The target was chitosanase from Oppiidae.

Target sequence: MKLSIIFATVCLLMTTWAQMTPQQRKRGREGLYVTWAQMTPQQRKRCEQFISIFENDSIDIQYSYVEDIGDGRGYTCGKFGFTTATGDALVVVQTFTKQNPFNSLKKYLPELERLAREVSNDTSHLDGFPQAWKASCADRLFIEVQDEVSAEIPAMKLADSVNLKTALGRCALYDCIIEHGGGDDGDSMPSILDRTVSQRKGGVKKSEDEQYWIRAFLDMRLEDFDNPRDELNKRHQKGWHDDSVQRVYAMITQLNEYNLDFDGPMHVKTKDFDKTIP

Starting minibinder sequence: MLLAFSLLFVRRQAWRYLRAEARGEGVREAIREVRRAFRRSARIEPVVVDGERLYRVTATIRIGGRLFRVEFYVSRSMIGKLYRAEIRRLD

A model of the two together, with the target as the first chain:
């Protein structure tokens, strides 16, 4: 398998990120958030809601979800299903506490640390934790903390590498990496992006050309559904194609309406979905 | 490391692979069932396969009236890479 320049860049960024001190990671995370500043909070929210239509049949981002379903992972919490046994919920509460040390979740940190260390599904010492999690969702900072963990996914760095600046263009890459992954296989988002760069002979040159560059990327993603490269994906090509082409055509609809800024309301109507993002 | 990304990535891959089995059932209802199945049954374990440090993710999913066991091997990185997928019908 050949390593592309875009894939090599993604791998280097992830390696460098992991080697940094906590202060360096915070500063690096702030830099990634500044990169997200080319998307307003509302544009980012609409992007997440767009993806959630096809992933969950809902524009409701489940920030306040908390449940112990008896699966050996303790409580499953929030937007990405952060569990207490795996340390994911601990990381979210630690991050929130660093930014607001007077929050109602802080008092659970010692127990969350024990549960993560022991890989324990015990919830018996977390009385009040579900309510505190849910109540904390009234704090915009807690919502942002749950969103910020996705900044470690390198879609915005890859958007920068090809000079994609619009909300639509950045969301197109984000939607793709969420579904296809950021791996080194021929059907990954970096591989599709690399083929687009090759076809376009580089990234976006001028801002007025970005809409055509975005279309070329979306067409390359459609071509990939028709012609998967990885043997695992070839085996499941029909199912993938039948499900996933509708999310790409929904993005093309936004492009055809010249909605580069991801302004609302956005009416997403496809074969299987019909939702409006405000 | 946030394991939630590995679970979410695998859930998306499981839907991709099982979509064809949702025939005769509304796609939206099938998506909700896959989401519910992962919240109820997904397990994630660190493993080493052929020298690669991976997560082994398993779940049991009822879709299209049939029961499936899925077993996915994914990278431990935040960028998600599907290394191996095994899907077995149980009934």
């Amino acid at each position: 398998m050949k390593l592309s320049i875009i894939f090599a860049t993604v791998c280097l960024l992830m390696t460098t990120w992991a080697q940094m001190t906590p202060q360096q990671r915070k500063r690096g995370r702030e830099g990634l958030y500044v990169t997200w500043a080319q998307m307003t909070p509302q544009q980012r929210k609409r992007c997440e809601q767009f993806i959630s239509i096809f992933e969950n049949d809902s524009i409701d981002i489940q920030y306040s979800y908390v449940e112990d379903i008896g699966d050996g992972r303790g409580y499953t919490c929030g937007k990405f299903g952060f569990t207490t046994a795996t340390g994911d919920a601990l990381v979210v509460v630690q991050t929130f506490t660093k930014q607001n040390p007077f929050n109602s979740l802080k008092k659970y940190l010692p127990e969350l640390e024990r549960l993560a260390r022991e890989v324990s599904n015990d919830t018996s010492h977390l009385d009040g934790f579900p309510q505190a999690w849910k109540a904390s969702c009234a704090d915009r900072l807690f919502i942002e903390v749950q969103d910020e963990v996705s900044a470690e996914i390198p879609a915005m760095k890859l958007a920068d590498s090809v000079n994609l600046k619009t909300a639509l263009g950045r969301c197109a890459l984000y939607d793709c990496i969420i579904e296809h992954g950021g791996g080194d296989d021929g059907d990954s988002m970096p591989s599709i992006l690399d083929r687009t760069v090759s076809q376009r002979k580089g990234g976006v040159k001028k801002s007025e050309d970005e809409q055509y560059w975005i279309r070329a990327f979306l067409d390359m993603r459609l071509e990939d559904f028709d012609n998967p490269r990885d043997e695992l994906n070839k085996r499941h090509q029909k199912g993938w194609h039948d499900d996933s082409v509708q999310r790409v055509y929904a993005m093309i609809t936004q492009l055809n309406e010249y909605n580069l800024d991801f302004d609302g309301p956005m009416h997403v109507k496809t074969k299987d979905f019909d939702k409006t993002i405000p | 490391m946030l394991l939630a990304f590995s679970l979410l990535f695998v859930r998306r891959q499981a839907w991709r692979y099982l979509r064809a089995e949702a025939r005769g059932e509304g796609v939206r209802e099938a998506i909700r069932e896959v989401r519910r199945a992962f919240r109820r049954s997904a397990r994630i374990e660190p493993v080493v396969v052929d020298g690669e440090r991976l997560y082994r993710v398993t779940a049991t999913i009822r879709i299209g009236g049939r029961l499936f066991r899925v077993e996915f091997y994914v990278s431990r990185s935040m960028i998600g890479k599907l290394y191996r997928a095994e899907i077995r019908r149980l009934d």

Structures and outcomes alike were computed, with each effect judged from a predicted interface and nothing measured in a lab.

## Design 1: position 16

With R to P at position 16 of the binder, the predicted interaction lost much of its strength against the starting sequence, which remained the working design. R16, in the first helix, had hydrogen-bonded to target N233 and rested against target W240. The variant could not be placed reliably on the target. Proline lacks arginine's reach and hydrogen-bond donors, and it may also have distorted the helix.

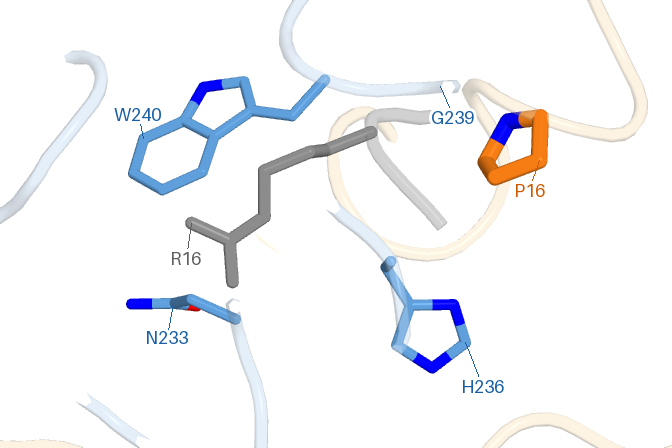
R to P at position 16, with the old side chain gray, the new one orange, and target N233, H236, G239 and W240 blue. Only one of the repeated predictions is pictured each time, with dashes for its possible hydrogen bonds; only those that persist from model to model count as bonds in the text.

## Design 2: position 3

Placing L to E at position 3 in the working design shifted predicted binding favorably. In the binder's opening loop, L3 had only grazed target D88, whereas E3 lay against target T86 and hydrogen-bonded to D88 through its own backbone. Elsewhere, binder M78 gained contact with target E152, while binder R39 and K81 lost their packing against target Y65 and D184, respectively. E3 formed no salt bridge, so the benefit may have come from a better-seated loop more than from the charge. This became the working design.

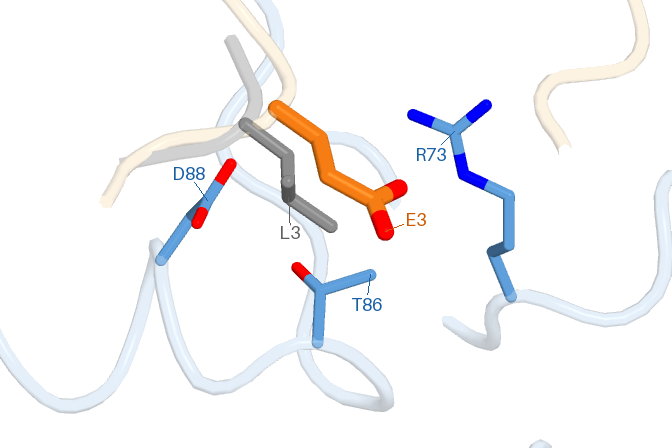
L to E at position 3, with target R73, T86 and D88.

## Design 3: position 9

The model suggested that F to D at position 9 severely hindered recognition of the target. The ring of F9, in the binder's first helix, had lain against target G181, and no dependable complex emerged with aspartate. Glycine leaves the backbone exposed for a flat ring to cover, a job that a short, charged side chain probably could not do. F9 was kept.

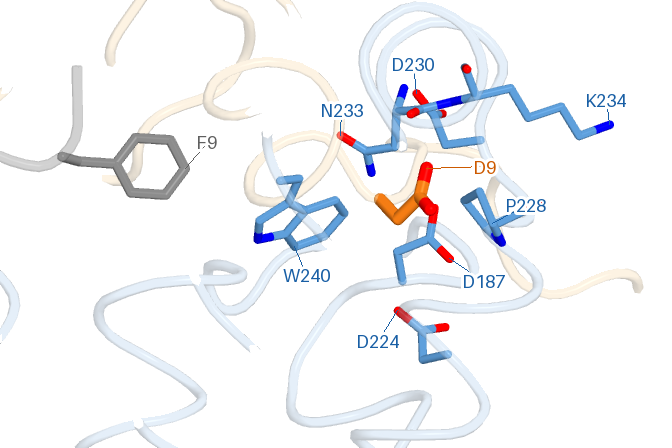
F to D at position 9, overlaid on the earlier pose, with target residues including D187, N233 and W240.

## Design 4: positions 2 and 9

Had L to S at position 2 and F to R at position 9 been adopted, the predicted hold on the target would have been far weaker. Binder L2 had nestled among target F82, D88, V91 and V149, while binder F9 covered target G181. The variant's placement was uncertain. Both replacements put polar groups where hydrophobic ones had packed, and either could have caused the loss.

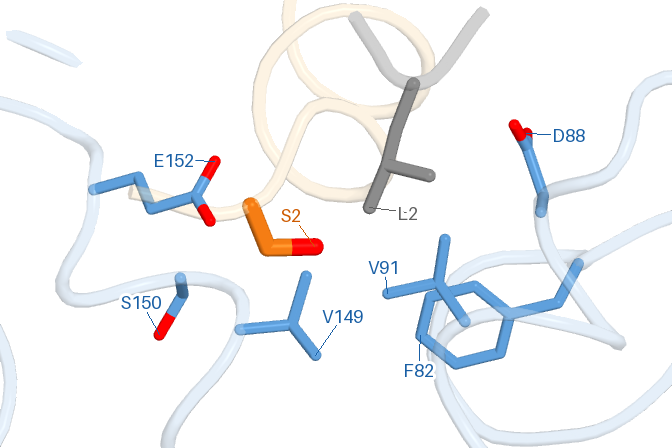
L to S at position 2, overlaid on the earlier pose, with target residues including F82, D88, V91 and V149.

## Design 5: position 11

Within the binder, R to L at position 11 sharply decreased predicted affinity for the target. R11 had reached from the first helix to hydrogen-bond with target N56. A leucine side chain cannot make that bond, which may explain why the variant found no convincing fit. The working design retained R11.

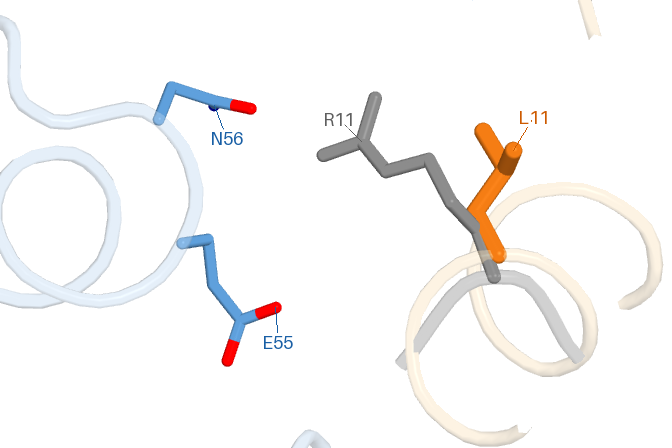
R to L at position 11, with target E55 and N56.

## Design 6: position 9

The modelled interaction suffered greatly with F to E at position 9, and the replacement was dropped. The ring that had covered target G181 was gone, and no trustworthy arrangement was found. Glutamate reaches one carbon farther than aspartate but also fared badly, suggesting that extra length could not make a charged group suit this spot.

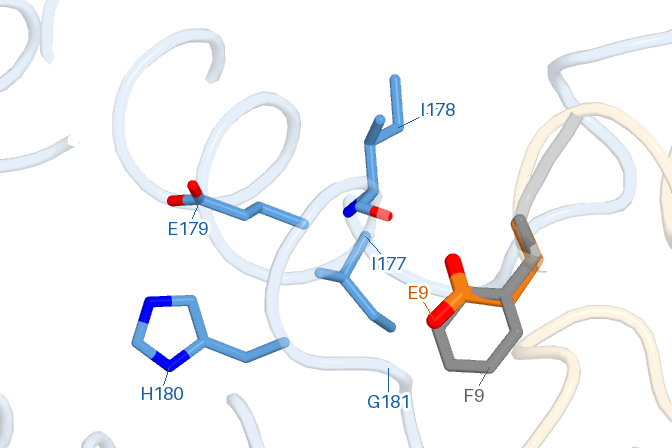
F to E at position 9, overlaid on the earlier pose, with target I177 through G181.

## Design 7: position 8

The variant carrying L to D at position 8 made a far weaker predicted interaction than the working design, which stayed unchanged. L8, in the binder's first helix, had leaned on target F80, while the aspartate variant had no well-defined binding position. Burying a carboxylate against an aromatic ring strips away its water with little in return, a likely reason for the loss.

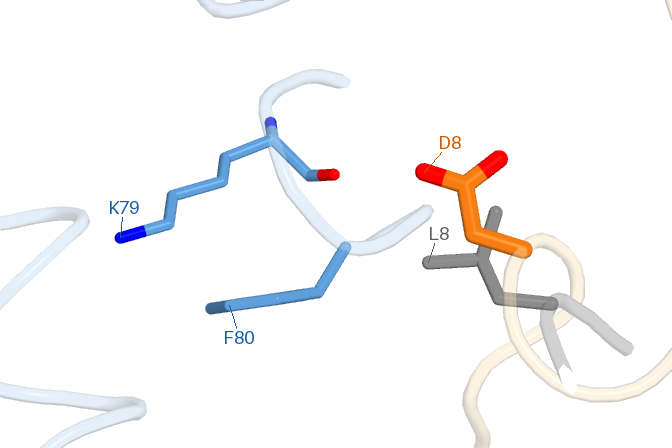
L to D at position 8, with target K79 and F80.

## Design 8: positions 9 and 79

Introduced together, F to V at position 9 and I to L at position 79 shifted computed binding very unfavorably. Binder F9 and the loop residue I79 had covered the adjacent target glycines G181 and G182, and the variant gave no reliable contacts for comparison. Both new side chains were hydrophobic, so that property alone seemed insufficient. Valine's smaller size or leucine's different branching could have been responsible, and neither was kept.

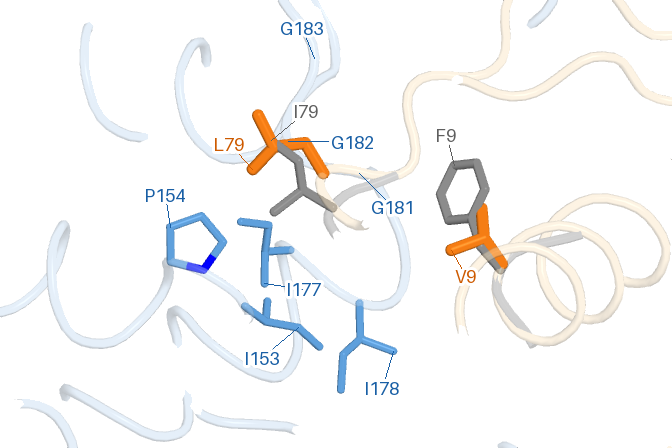
F to V at position 9 and I to L at position 79, overlaid on the earlier pose, with target residues including G181 and G182.

## Design 9: position 2

According to the model, L to Y at position 2 greatly hindered recognition of the target. Binder L2 had fitted against the mostly nonpolar patch of target F82, D88, V91 and V149. With tyrosine, the complex was too uncertain to interpret. The larger, rigid ring and its hydroxyl may have suited that patch poorly, and leucine stayed.

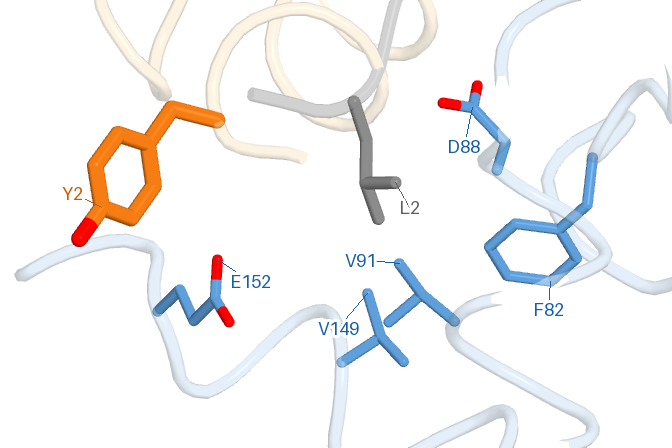
L to Y at position 2, overlaid on the earlier pose, with target F82, D88, V91, V149 and E152.

## Design 10: positions 2 and 79

With L to V at position 2 and I to F at position 79, the target was expected to be held far more weakly. Binder L2 had occupied the patch around target V91 and V149, and binder I79 had touched target G182. The variant lacked a credible bound arrangement and was set aside. Valine may have been too short or phenylalanine too bulky, but their effects could not be separated.

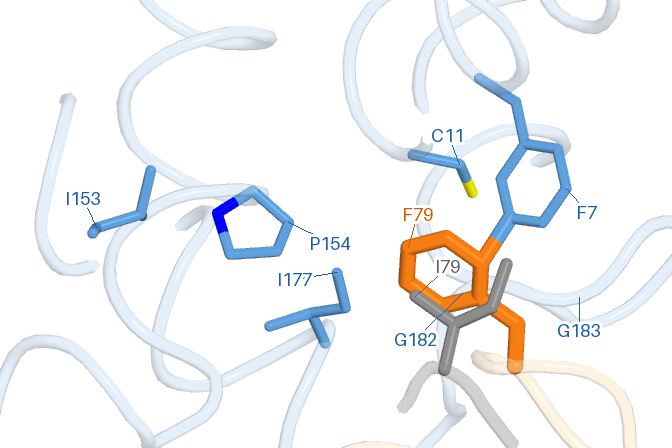
I to F at position 79, with target residues including I153, P154, G182 and G183.

## Design 11: positions 16 and 20

In the binder's first helix, R to E at position 16 and A to K at position 20 greatly decreased predicted affinity. R16 had packed against target E179 and W240 and hydrogen-bonded to their backbones and to target N233, whereas A20 only brushed target G239. The variant could not be positioned with confidence and was discarded. Reversing the charge beside E179 was a plausible cause, although the lysine may have contributed.

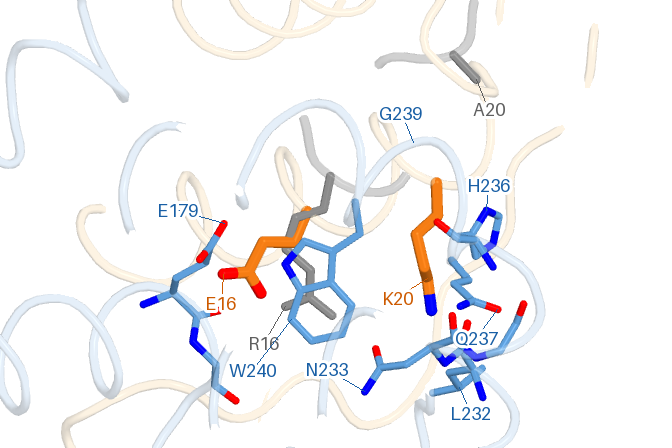
R to E at position 16 and A to K at position 20, overlaid on the earlier pose, with target residues including E179, N233, G239 and W240.

## Design 12: positions 9 and 80

With F to M at position 9 and G to M at position 80, the predicted interaction suffered heavily. Binder F9 had covered target G181, and binder G80 had made a backbone-to-backbone hydrogen bond with target G182. No clear binding mode remained. Losing the flat ring may have mattered, as may adding a side chain where the loop approached the target so closely. Neither replacement went forward.

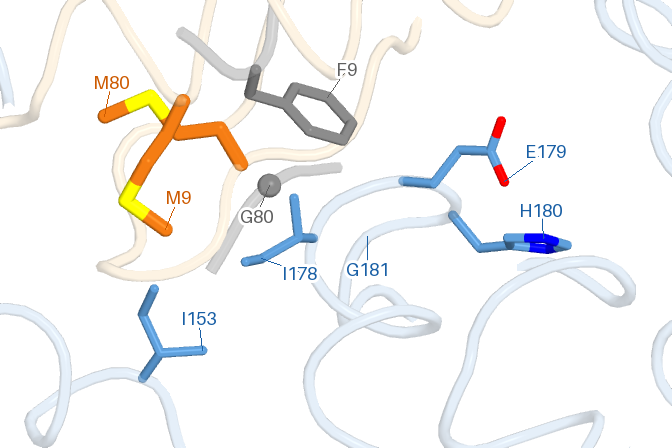
F to M at position 9 and G to M at position 80, overlaid on the earlier pose, with target I153 and I178 through G181.

## Design 13: positions 15 and 44

The variant with W to F at position 15 and I to W at position 44 gained a great deal of predicted binding strength over the working design. In the binder's first strand, I44 had scarcely reached target R73, whereas W44 lay against both R73 and target D71. In the first helix, W15 had packed against and hydrogen-bonded to target D243, which F15 only skimmed.

Binder A4 and F5 also gained packing against target F82 and I178, respectively, while binder R12 lost its contact with I178 and gained a hydrogen bond to the backbone of target F54. A broad indole ring suits an arginine neighbor, making W44 a plausible contributor, but neither replacement was tested alone. Both entered the working design.

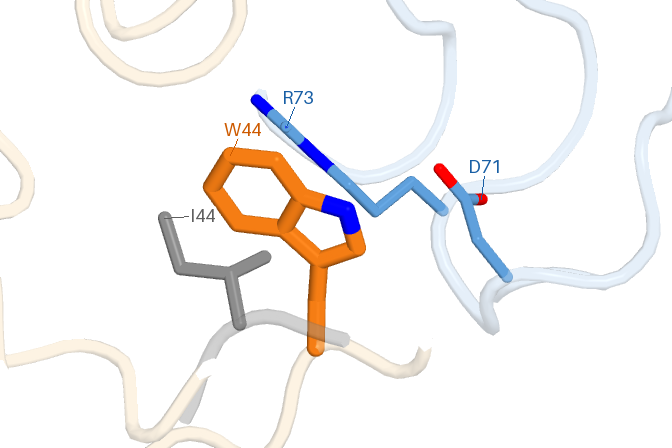
I to W at position 44, with target D71 and R73.

## Design 14: position 13

Q to S at position 13, when placed in the working design, caused a large unfavorable shift in predicted binding. Q13, in the binder's first helix, had hydrogen-bonded to the backbone of target E179, and the serine variant yielded no dependable complex. Serine is also polar but was probably too short to span the gap. Q13 was retained.

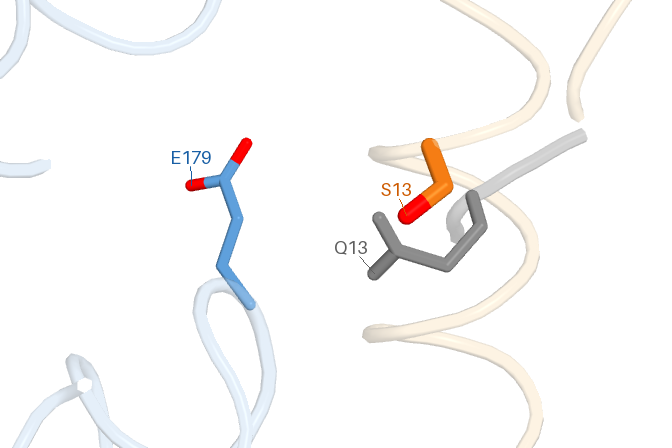
Q to S at position 13, overlaid on the earlier pose, with target E179.

## Design 15: positions 17 and 27

The model indicated that Y to F at position 17 and V to L at position 27 strongly hindered recognition of the target. Y17, in the binder's first helix, had contacted target L232 and H236 and hydrogen-bonded to H236 through its own backbone. F17 kept only the packing against H236. In the second helix, L27 touched target D243, D272 and F273, just as V27 had. The lost contacts pointed toward position 17, although leucine's extra bulk could not be ruled out. Neither replacement was kept.

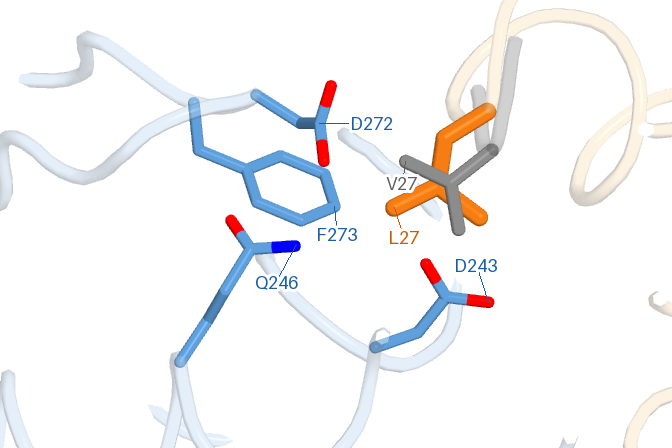
V to L at position 27, with target D243, Q246, D272 and F273.

## What the predictions favored

The best overall was design 13, which carried L to E at position 3, W to F at position 15 and I to W at position 44. Its interface was modelled with confidence, and its predicted binding was far better than that of the starting sequence.

Final sequence: MLEAFSLLFVRRQAFRYLRAEARGEGVREAIREVRRAFRRSARWEPVVVDGERLYRVTATIRIGGRLFRVEFYVSRSMIGKLYRAEIRRLD

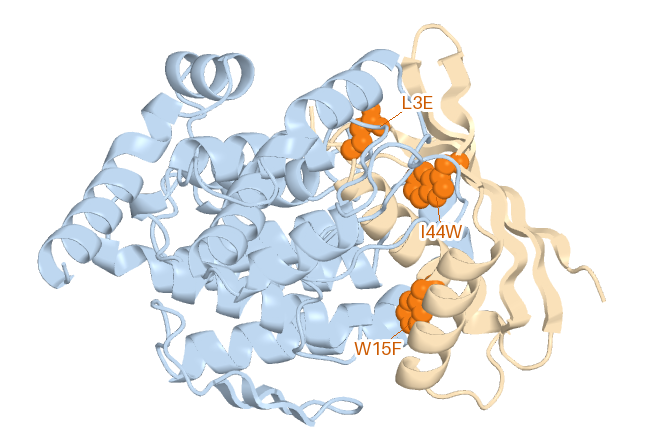
The whole final complex, with the target pale blue, the binder pale orange and the side chains that differ from the start as orange spheres.

The binder's first helix carried much of the interface. The predictions favored nonpolar L8 against target F80 and aromatic F9 over target G181, followed by long hydrogen-bonding side chains: R11 for target N56, Q13 for the backbone of target E179, and R16 for target N233. In the opening loop, they favored leucine at position 2 near target V91 and V149, and glutamate at position 3 beside target T86.

Evidence from paired replacements supported combining F15 with a broad W44 ring near target D71 and R73 and, less directly, keeping binder Y17, V27, I79 and G80. The predictions disfavored acidic side chains at positions 8 and 9, tyrosine at 2, leucine at 11, serine at 13 and proline at 16.